# Designing a minibinder for a Neobacillus DinB family protein

A proline, flanked by a histidine and a phenylalanine in a target loop, is the landmark of this site: both helices of the starting 68-residue minibinder meet it. The target is a DinB family protein from Neobacillus. All structures and effects on binding here are computed, not measured.

Target sequence: MVHLDAMKEKLAETRFILLKEISSFTDEDLNRAPYQNTWSVGQIGIHLYLSELFFTKSIMYGLTKSTDQEYLPKQKPLQLLTDRSFKVKAPDLLLPGTGPFPKKQIIQMLEESRTKLLDVLNTIDDELVLTIKAAKHPFLGSLPLNQWVETVYLHEKRHLDQIREIKAVIL

Starting binder: MEDFFDSFSELDVAEAMYEMAVETFESFMESLEEQGSPSEEQLELAEEMIENLADFEEDIQELKEEQQ

The landmark is target Pro138. The binder's first helix also crosses target Phe54, Tyr61 and Pro91, its second passes target Lys136, and its N-terminal loop lies along target Leu53 and Lys57. Each trial swaps binder residues in the template, meaning the best design so far.

## Trial 1: Ser31Lys

With Ser31Lys, the binder likely ranks alongside the template, which stays. Ser31, in the first helix, has no stable contact, and the longer lysine only grazes target Ser85. Binder Ser27 loses its hydrogen bond to the backbone of target Lys87, with little apparent cost.

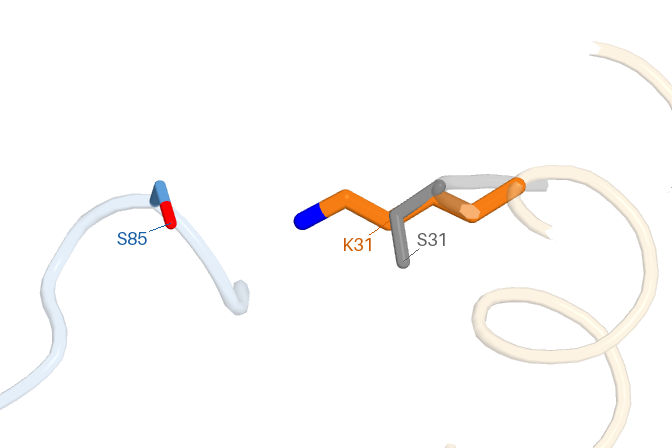
Ser31Lys near target Ser85, with the old side chain in gray, the new one in orange and target residues in blue. Dashes in these pictures mark polar contacts in a single prediction; some don't hold up in repeat predictions, and the text doesn't count them.

## Trial 2: Met1Asp/Phe5Lys/Phe8Glu

Probably, Met1Asp/Phe5Lys/Phe8Glu leaves the binder holding the target less tightly, so the swaps are dropped. In the template's N-terminal loop, Met1 touches target Tyr49 and Met109, Phe5 lies against target Leu53, Lys57 and Met60, and Phe8 reaches target Phe54 and Leu93. The variant cannot be placed reliably. Charged groups are costly to bury and presumably suit this largely hydrophobic patch poorly.

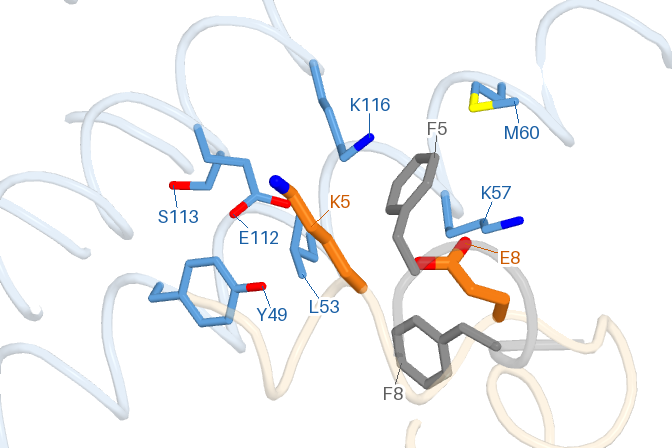
Phe5Lys and Phe8Glu, laid onto the earlier design's pose, near target Leu53, Lys57, Met60 and Lys116.

## Trial 3: Phe5His/Asn52His/Phe56Ala

After Phe5His/Asn52His/Phe56Ala, predicted binding deteriorates sharply, and the template stands. Histidine is more polar than Phe5. In the second helix, Asn52 hydrogen-bonds to the backbone of target His137 and Pro138, while Phe56 covers target Lys136 through Pro138. The variant's position is uncertain, but disturbing both regions together may be too much.

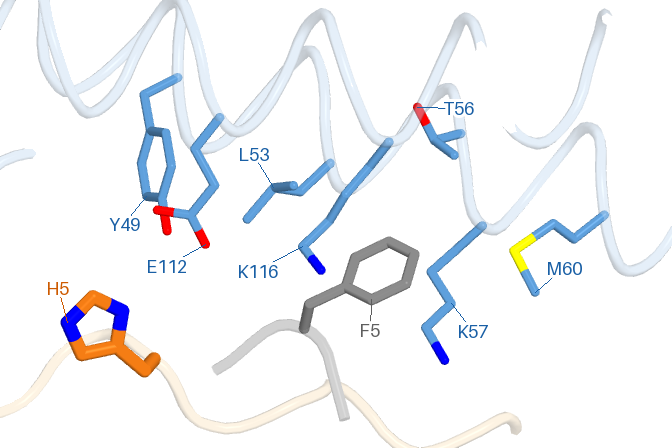
Phe5His, laid onto the earlier design's pose, near target Leu53, Thr56, Lys57 and Met60.

## Trial 4: Met17Leu/Glu23Gln/Ser27Ala

The binder carrying Met17Leu/Glu23Gln/Ser27Ala roughly matches the template in predicted binding and is not kept. Along the first helix, Leu17 retains target Phe54 and Pro138 but loses Trp148. Gln23, like the glutamate, only skims the target loop around Lys89. Ala27 still touches target Phe86 but lacks serine's hydrogen bond to the Lys87 backbone, which seems dispensable.

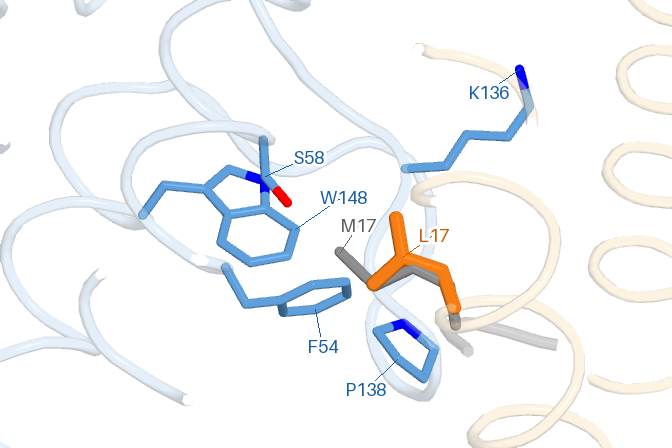
Met17Leu among target Phe54, Pro138 and Trp148.

## Trial 5: Ser9Tyr/Ala21Tyr/Phe56Leu

Consider Ser9Tyr/Ala21Tyr/Phe56Leu, which is expected to worsen binding greatly and is discarded. In the template, Ser9 brushes target Tyr61, while Ala21 and Phe56 both rest against target Pro138. No dependable pose emerges for the variant. Tyrosine may overfill the space that alanine occupies, though the other swaps could contribute.

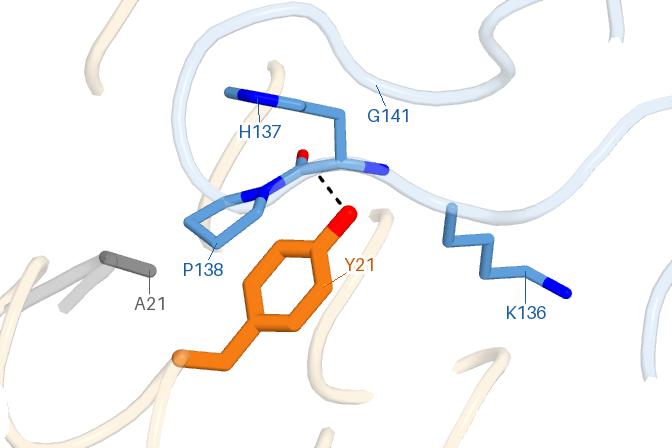
Ala21Tyr beside target His137, Pro138 and Gly141.

## Trial 6: Met1Ser/Met17Leu/Ser27Ala

With Met1Ser/Met17Leu/Ser27Ala, the binder likely ranks level with the template, which is retained. Leu17 and Ala27 behave as in trial 4. Ser1 gives up methionine's contacts with target Tyr49 and Met109 and only grazes Glu112, suggesting that the very tip of the chain contributes little.

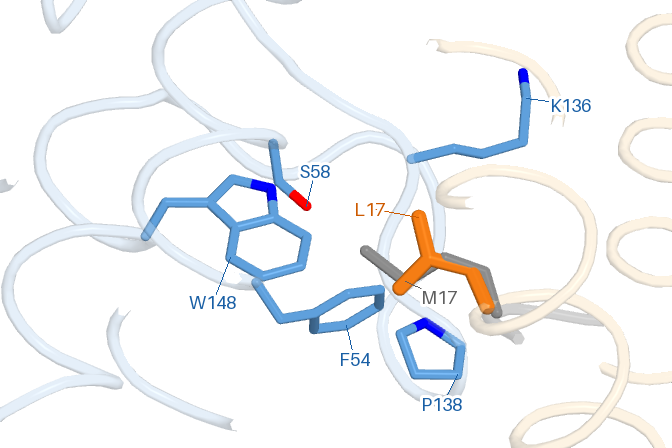
Met17Leu with target Phe54, Ser58, Pro138 and Trp148.

## Trial 7: Met17Ile/Ser31Lys/Phe56Glu

Probably, Met17Ile/Ser31Lys/Phe56Glu leaves the binder holding the target about as tightly, and the template is unchanged. Ile17 keeps methionine's partners and adds target Lys136, while Lys31 reaches target Phe86. Glu56 trades the ring's contacts with target His137 and Pro138 for a salt bridge to Lys136, and binder Asn52 loses its hydrogen bonds. Gains and losses may cancel, but an aromatic ring at 56 appears optional.

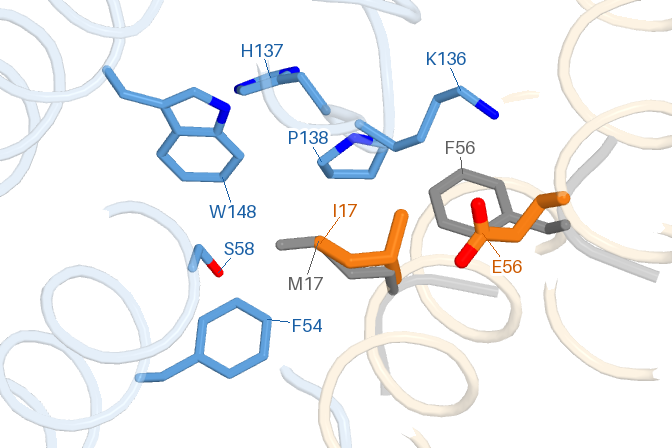
Met17Ile and Phe56Glu near target Phe54, Lys136, His137 and Pro138.

## Trial 8: Met17Leu/Thr24Ile/Asp59Glu

After Met17Leu/Thr24Ile/Asp59Glu, predicted binding improves, and this design becomes the template. In the first helix, Thr24 touches target Phe86 and Phe139, whereas Ile24 meets target Val88, Pro138 and Phe139. Exchanging a hydroxyl for more hydrocarbon plausibly suits these nonpolar neighbors. Glu59 preserves the second helix's salt bridge to target Lys136. Leu17 again loses target Trp148, and its earlier combinations were neutral. That points toward position 24 or 59 without isolating either.

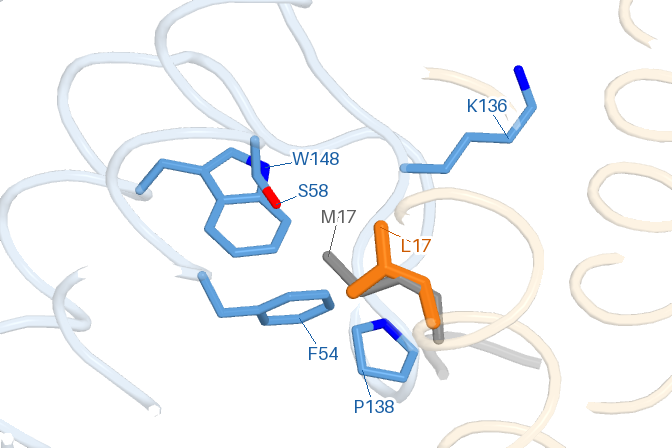
Met17Leu near target Phe54, Lys136, Pro138 and Trp148.

## Trial 9: Glu10Ile/Val13Met/Ile24Val

The binder carrying Glu10Ile/Val13Met/Ile24Val underperforms the template in predicted binding and is set aside. At the start of the first helix, Ile10 still touches target Tyr61 but loses the backbone hydrogen bond to it and the salt bridge to target Lys65. Met13 contacts target Lys57 in place of Tyr61. The shorter Val24 no longer reaches target Pro138, and neither does binder Met20. Any of these losses could matter.

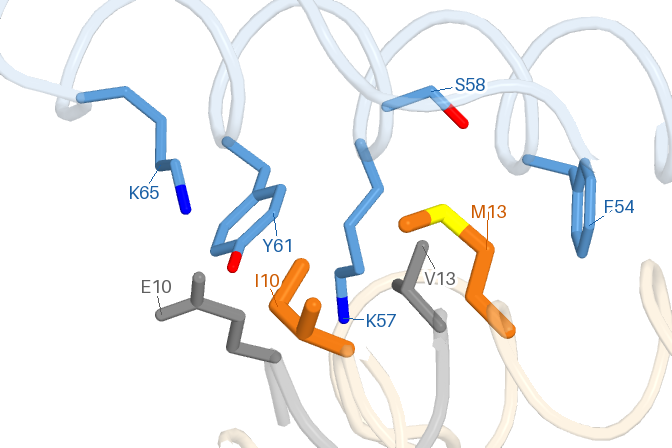
Val13Met and Glu10Ile near target Phe54, Lys57, Tyr61 and Lys65.

## Trial 10: Phe8Met/Glu23Tyr/Asn52Leu

Consider Phe8Met/Glu23Tyr/Asn52Leu, which is expected to improve binding and is adopted as the template. Tyr23 lies against target Val88 and Lys89, which glutamate only skimmed. Leu52 replaces asparagine's hydrogen bonds with close contact along target Lys136, Pro138, Phe139 and Gly141. Met8 keeps target Phe54 and adds a backbone hydrogen bond to Lys57, while binder Phe5 shifts toward target Leu50, Phe54 and Leu93. Broader nonpolar coverage of the target's loops is a plausible cause, though no swap is tested alone.

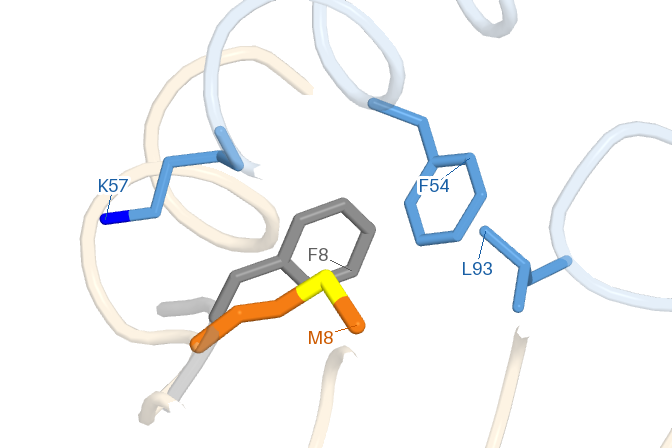
Phe8Met beside target Phe54, Lys57 and Leu93.

## Trial 11: Glu10Lys/Val13Ile/Glu59Thr

With Glu10Lys/Val13Ile/Glu59Thr, the binder likely ranks far below the template, which stays. In the template, Glu10 pairs with target Lys65, and Glu59 with both Lys65 and Lys136. These salt bridges vanish, leaving Lys10 against target Tyr61 and Thr59 hydrogen-bonded to target Lys136. Ile13 touches target Lys57 instead of Phe54, Ser58 and Tyr61. Lost charge pairing and a poorer fit at 13 may both contribute.

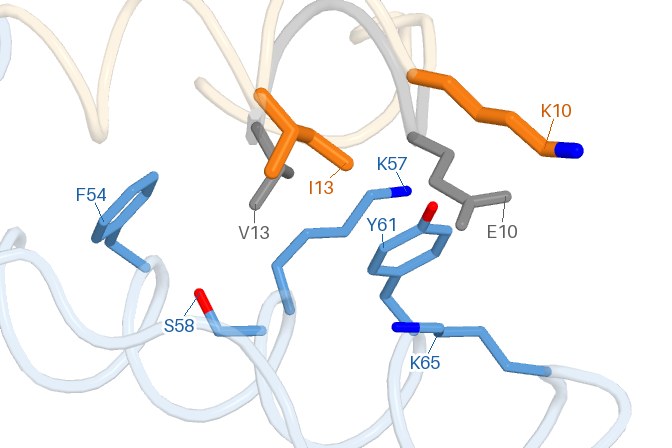
Val13Ile and Glu10Lys near target Phe54, Lys57, Tyr61 and Lys65.

## Trial 12: Glu10Trp/Phe56Met/Glu59Asp

Probably, Glu10Trp/Phe56Met/Glu59Asp leaves the binder holding the target about as tightly, so it is not adopted. Trp10 forfeits the salt bridge to target Lys65 but spreads over Lys57, Met60 and Tyr61, which may compensate. Of phenylalanine's target partners, Met56 retains only Lys136. Asp59 still pairs with that lysine, suggesting that either acid can serve.

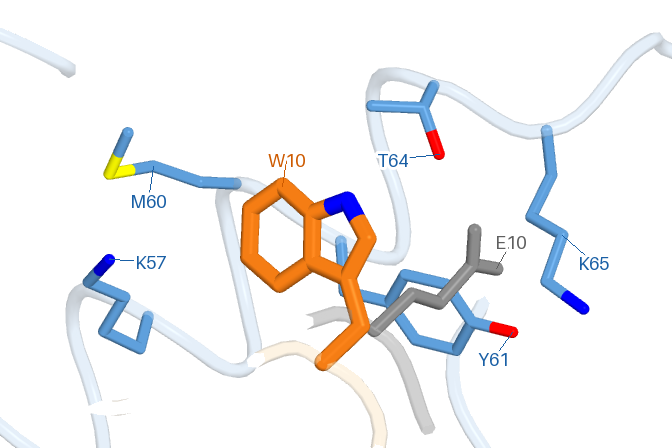
Glu10Trp near target Lys57, Met60, Tyr61 and Lys65.

## Trial 13: Ala21Ile/Ser27Glu/Leu52Tyr

After Ala21Ile/Ser27Glu/Leu52Tyr, predicted binding deteriorates severely, and the swaps are dropped. In the template, Ala21 and Leu52 both touch target Pro138, and Ser27 hydrogen-bonds to the backbone of target Lys87. The variant has no trustworthy placement. Enlarging both side chains beside the proline could keep the helices from seating.

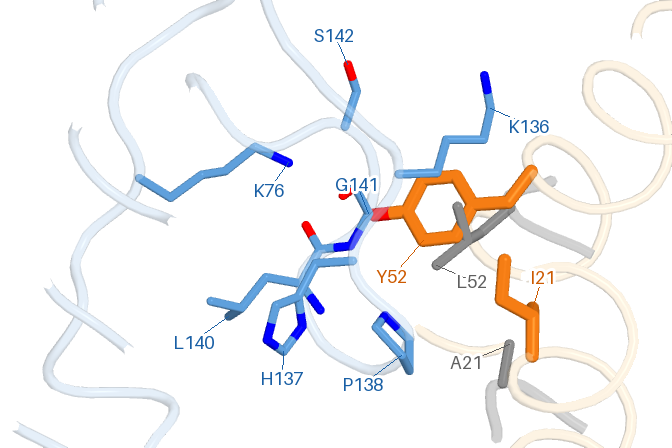
Leu52Tyr and Ala21Ile around target Lys136, His137, Pro138 and Gly141.

## Trial 14: Ser27Glu

The binder carrying only Ser27Glu is on a par with the template in predicted binding and does not replace it. Glu27 exchanges the hydrogen bond to target Lys87 for contact with Phe86, and binder Phe56 loses target His137. Since this swap is tolerated alone, the decline in trial 13 more likely comes from Ile21, Tyr52 or both.

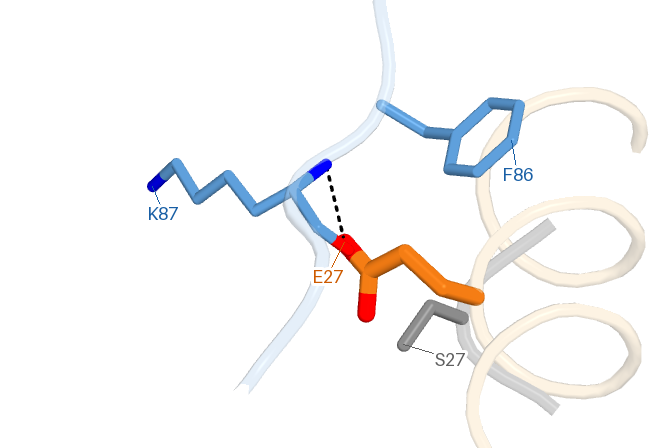
Ser27Glu beside target Phe86 and Lys87.

## Trial 15: Met1Ile/Glu10Tyr/Ala21Met

Consider Met1Ile/Glu10Tyr/Ala21Met, which is expected to worsen binding and is not kept. Ile1 sits more firmly against target Tyr49 and Leu50. Tyr10 touches target Met60, Tyr61 and Thr64 but loses the Lys65 salt bridge, and Met21 still meets target Pro138. Binder Val13 loses target Phe54, and binder Met8 its hydrogen bond to target Tyr61. Tryptophan was tolerated at 10, so the lost acid is an incomplete explanation, and extra bulk at 21 may be shifting the helix.

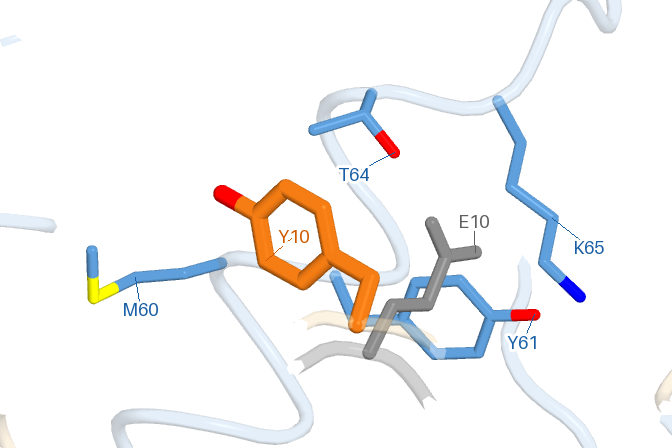
Glu10Tyr near target Met60, Tyr61, Thr64 and Lys65.

## Trial 16: Ser31Lys

With Ser31Lys, the binder likely ranks above the template, and the swap is kept. Neither serine nor lysine holds a stable target contact here. Far away, binder Phe4 gains target Leu50 and Leu53, while binder Phe5 gains target Thr56 and loses Leu50, Phe54 and Leu93. The contacts do not explain the improvement, and the same swap was neutral in trial 1.

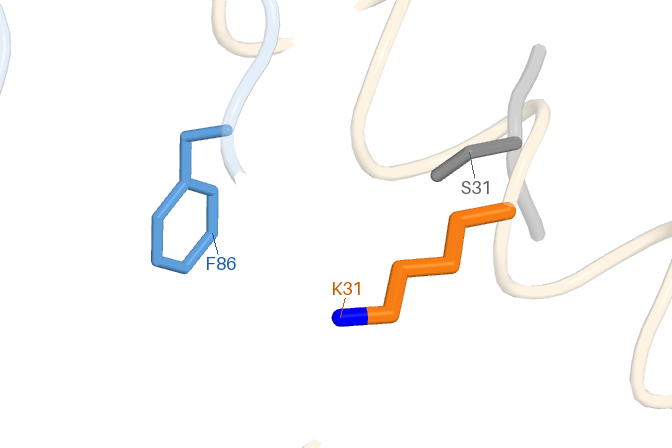
Ser31Lys near target Phe86.

## The resulting design

The best design overall carries Phe8Met/Met17Leu/Glu23Tyr/Thr24Ile/Ser31Lys/Asn52Leu/Asp59Glu. It is predicted to bind far better than the starting binder, and its interface is modelled with confidence.

Final binder: MEDFFDSMSELDVAEALYEMAVYIFESFMEKLEEQGSPSEEQLELAEEMIELLADFEEEIQELKEEQQ

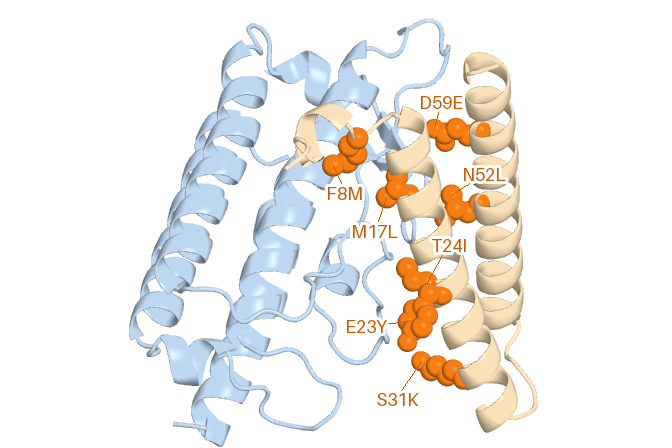
The whole final complex, with the target in pale blue, the binder in pale orange and side chains that differ from the start as orange spheres.

## What this target wants

Most swaps come in groups, so preferences at single positions are inferences.

The predictions favor nonpolar coverage of two target regions. Around target Leu53, Phe54 and Leu93, the binder supplies Phe4, Phe5, Met8, Val13, Ala16 and a medium hydrophobic residue at 17. Around target Pro138 and Phe139, it supplies Met20, a small Ala21, Ile24, Met49 and Leu52. Binder Tyr23 extends this coverage to target Val88 and Lys89.

They also favor an acid at binder position 59, facing target Lys136. At binder position 10, glutamate pairs with target Lys65, and tryptophan is the only replacement seen without a predicted decline. Binder positions 1 and 27 appear tolerant. Binder position 56 accepts glutamate or methionine, although alanine and leucine appear only in much poorer combinations.

The predictions argue against charges at binder positions 5 and 8, histidine at 5, anything larger than valine at 13 or alanine at 21, rings at 52, and removing the acids at 10 and 59 together.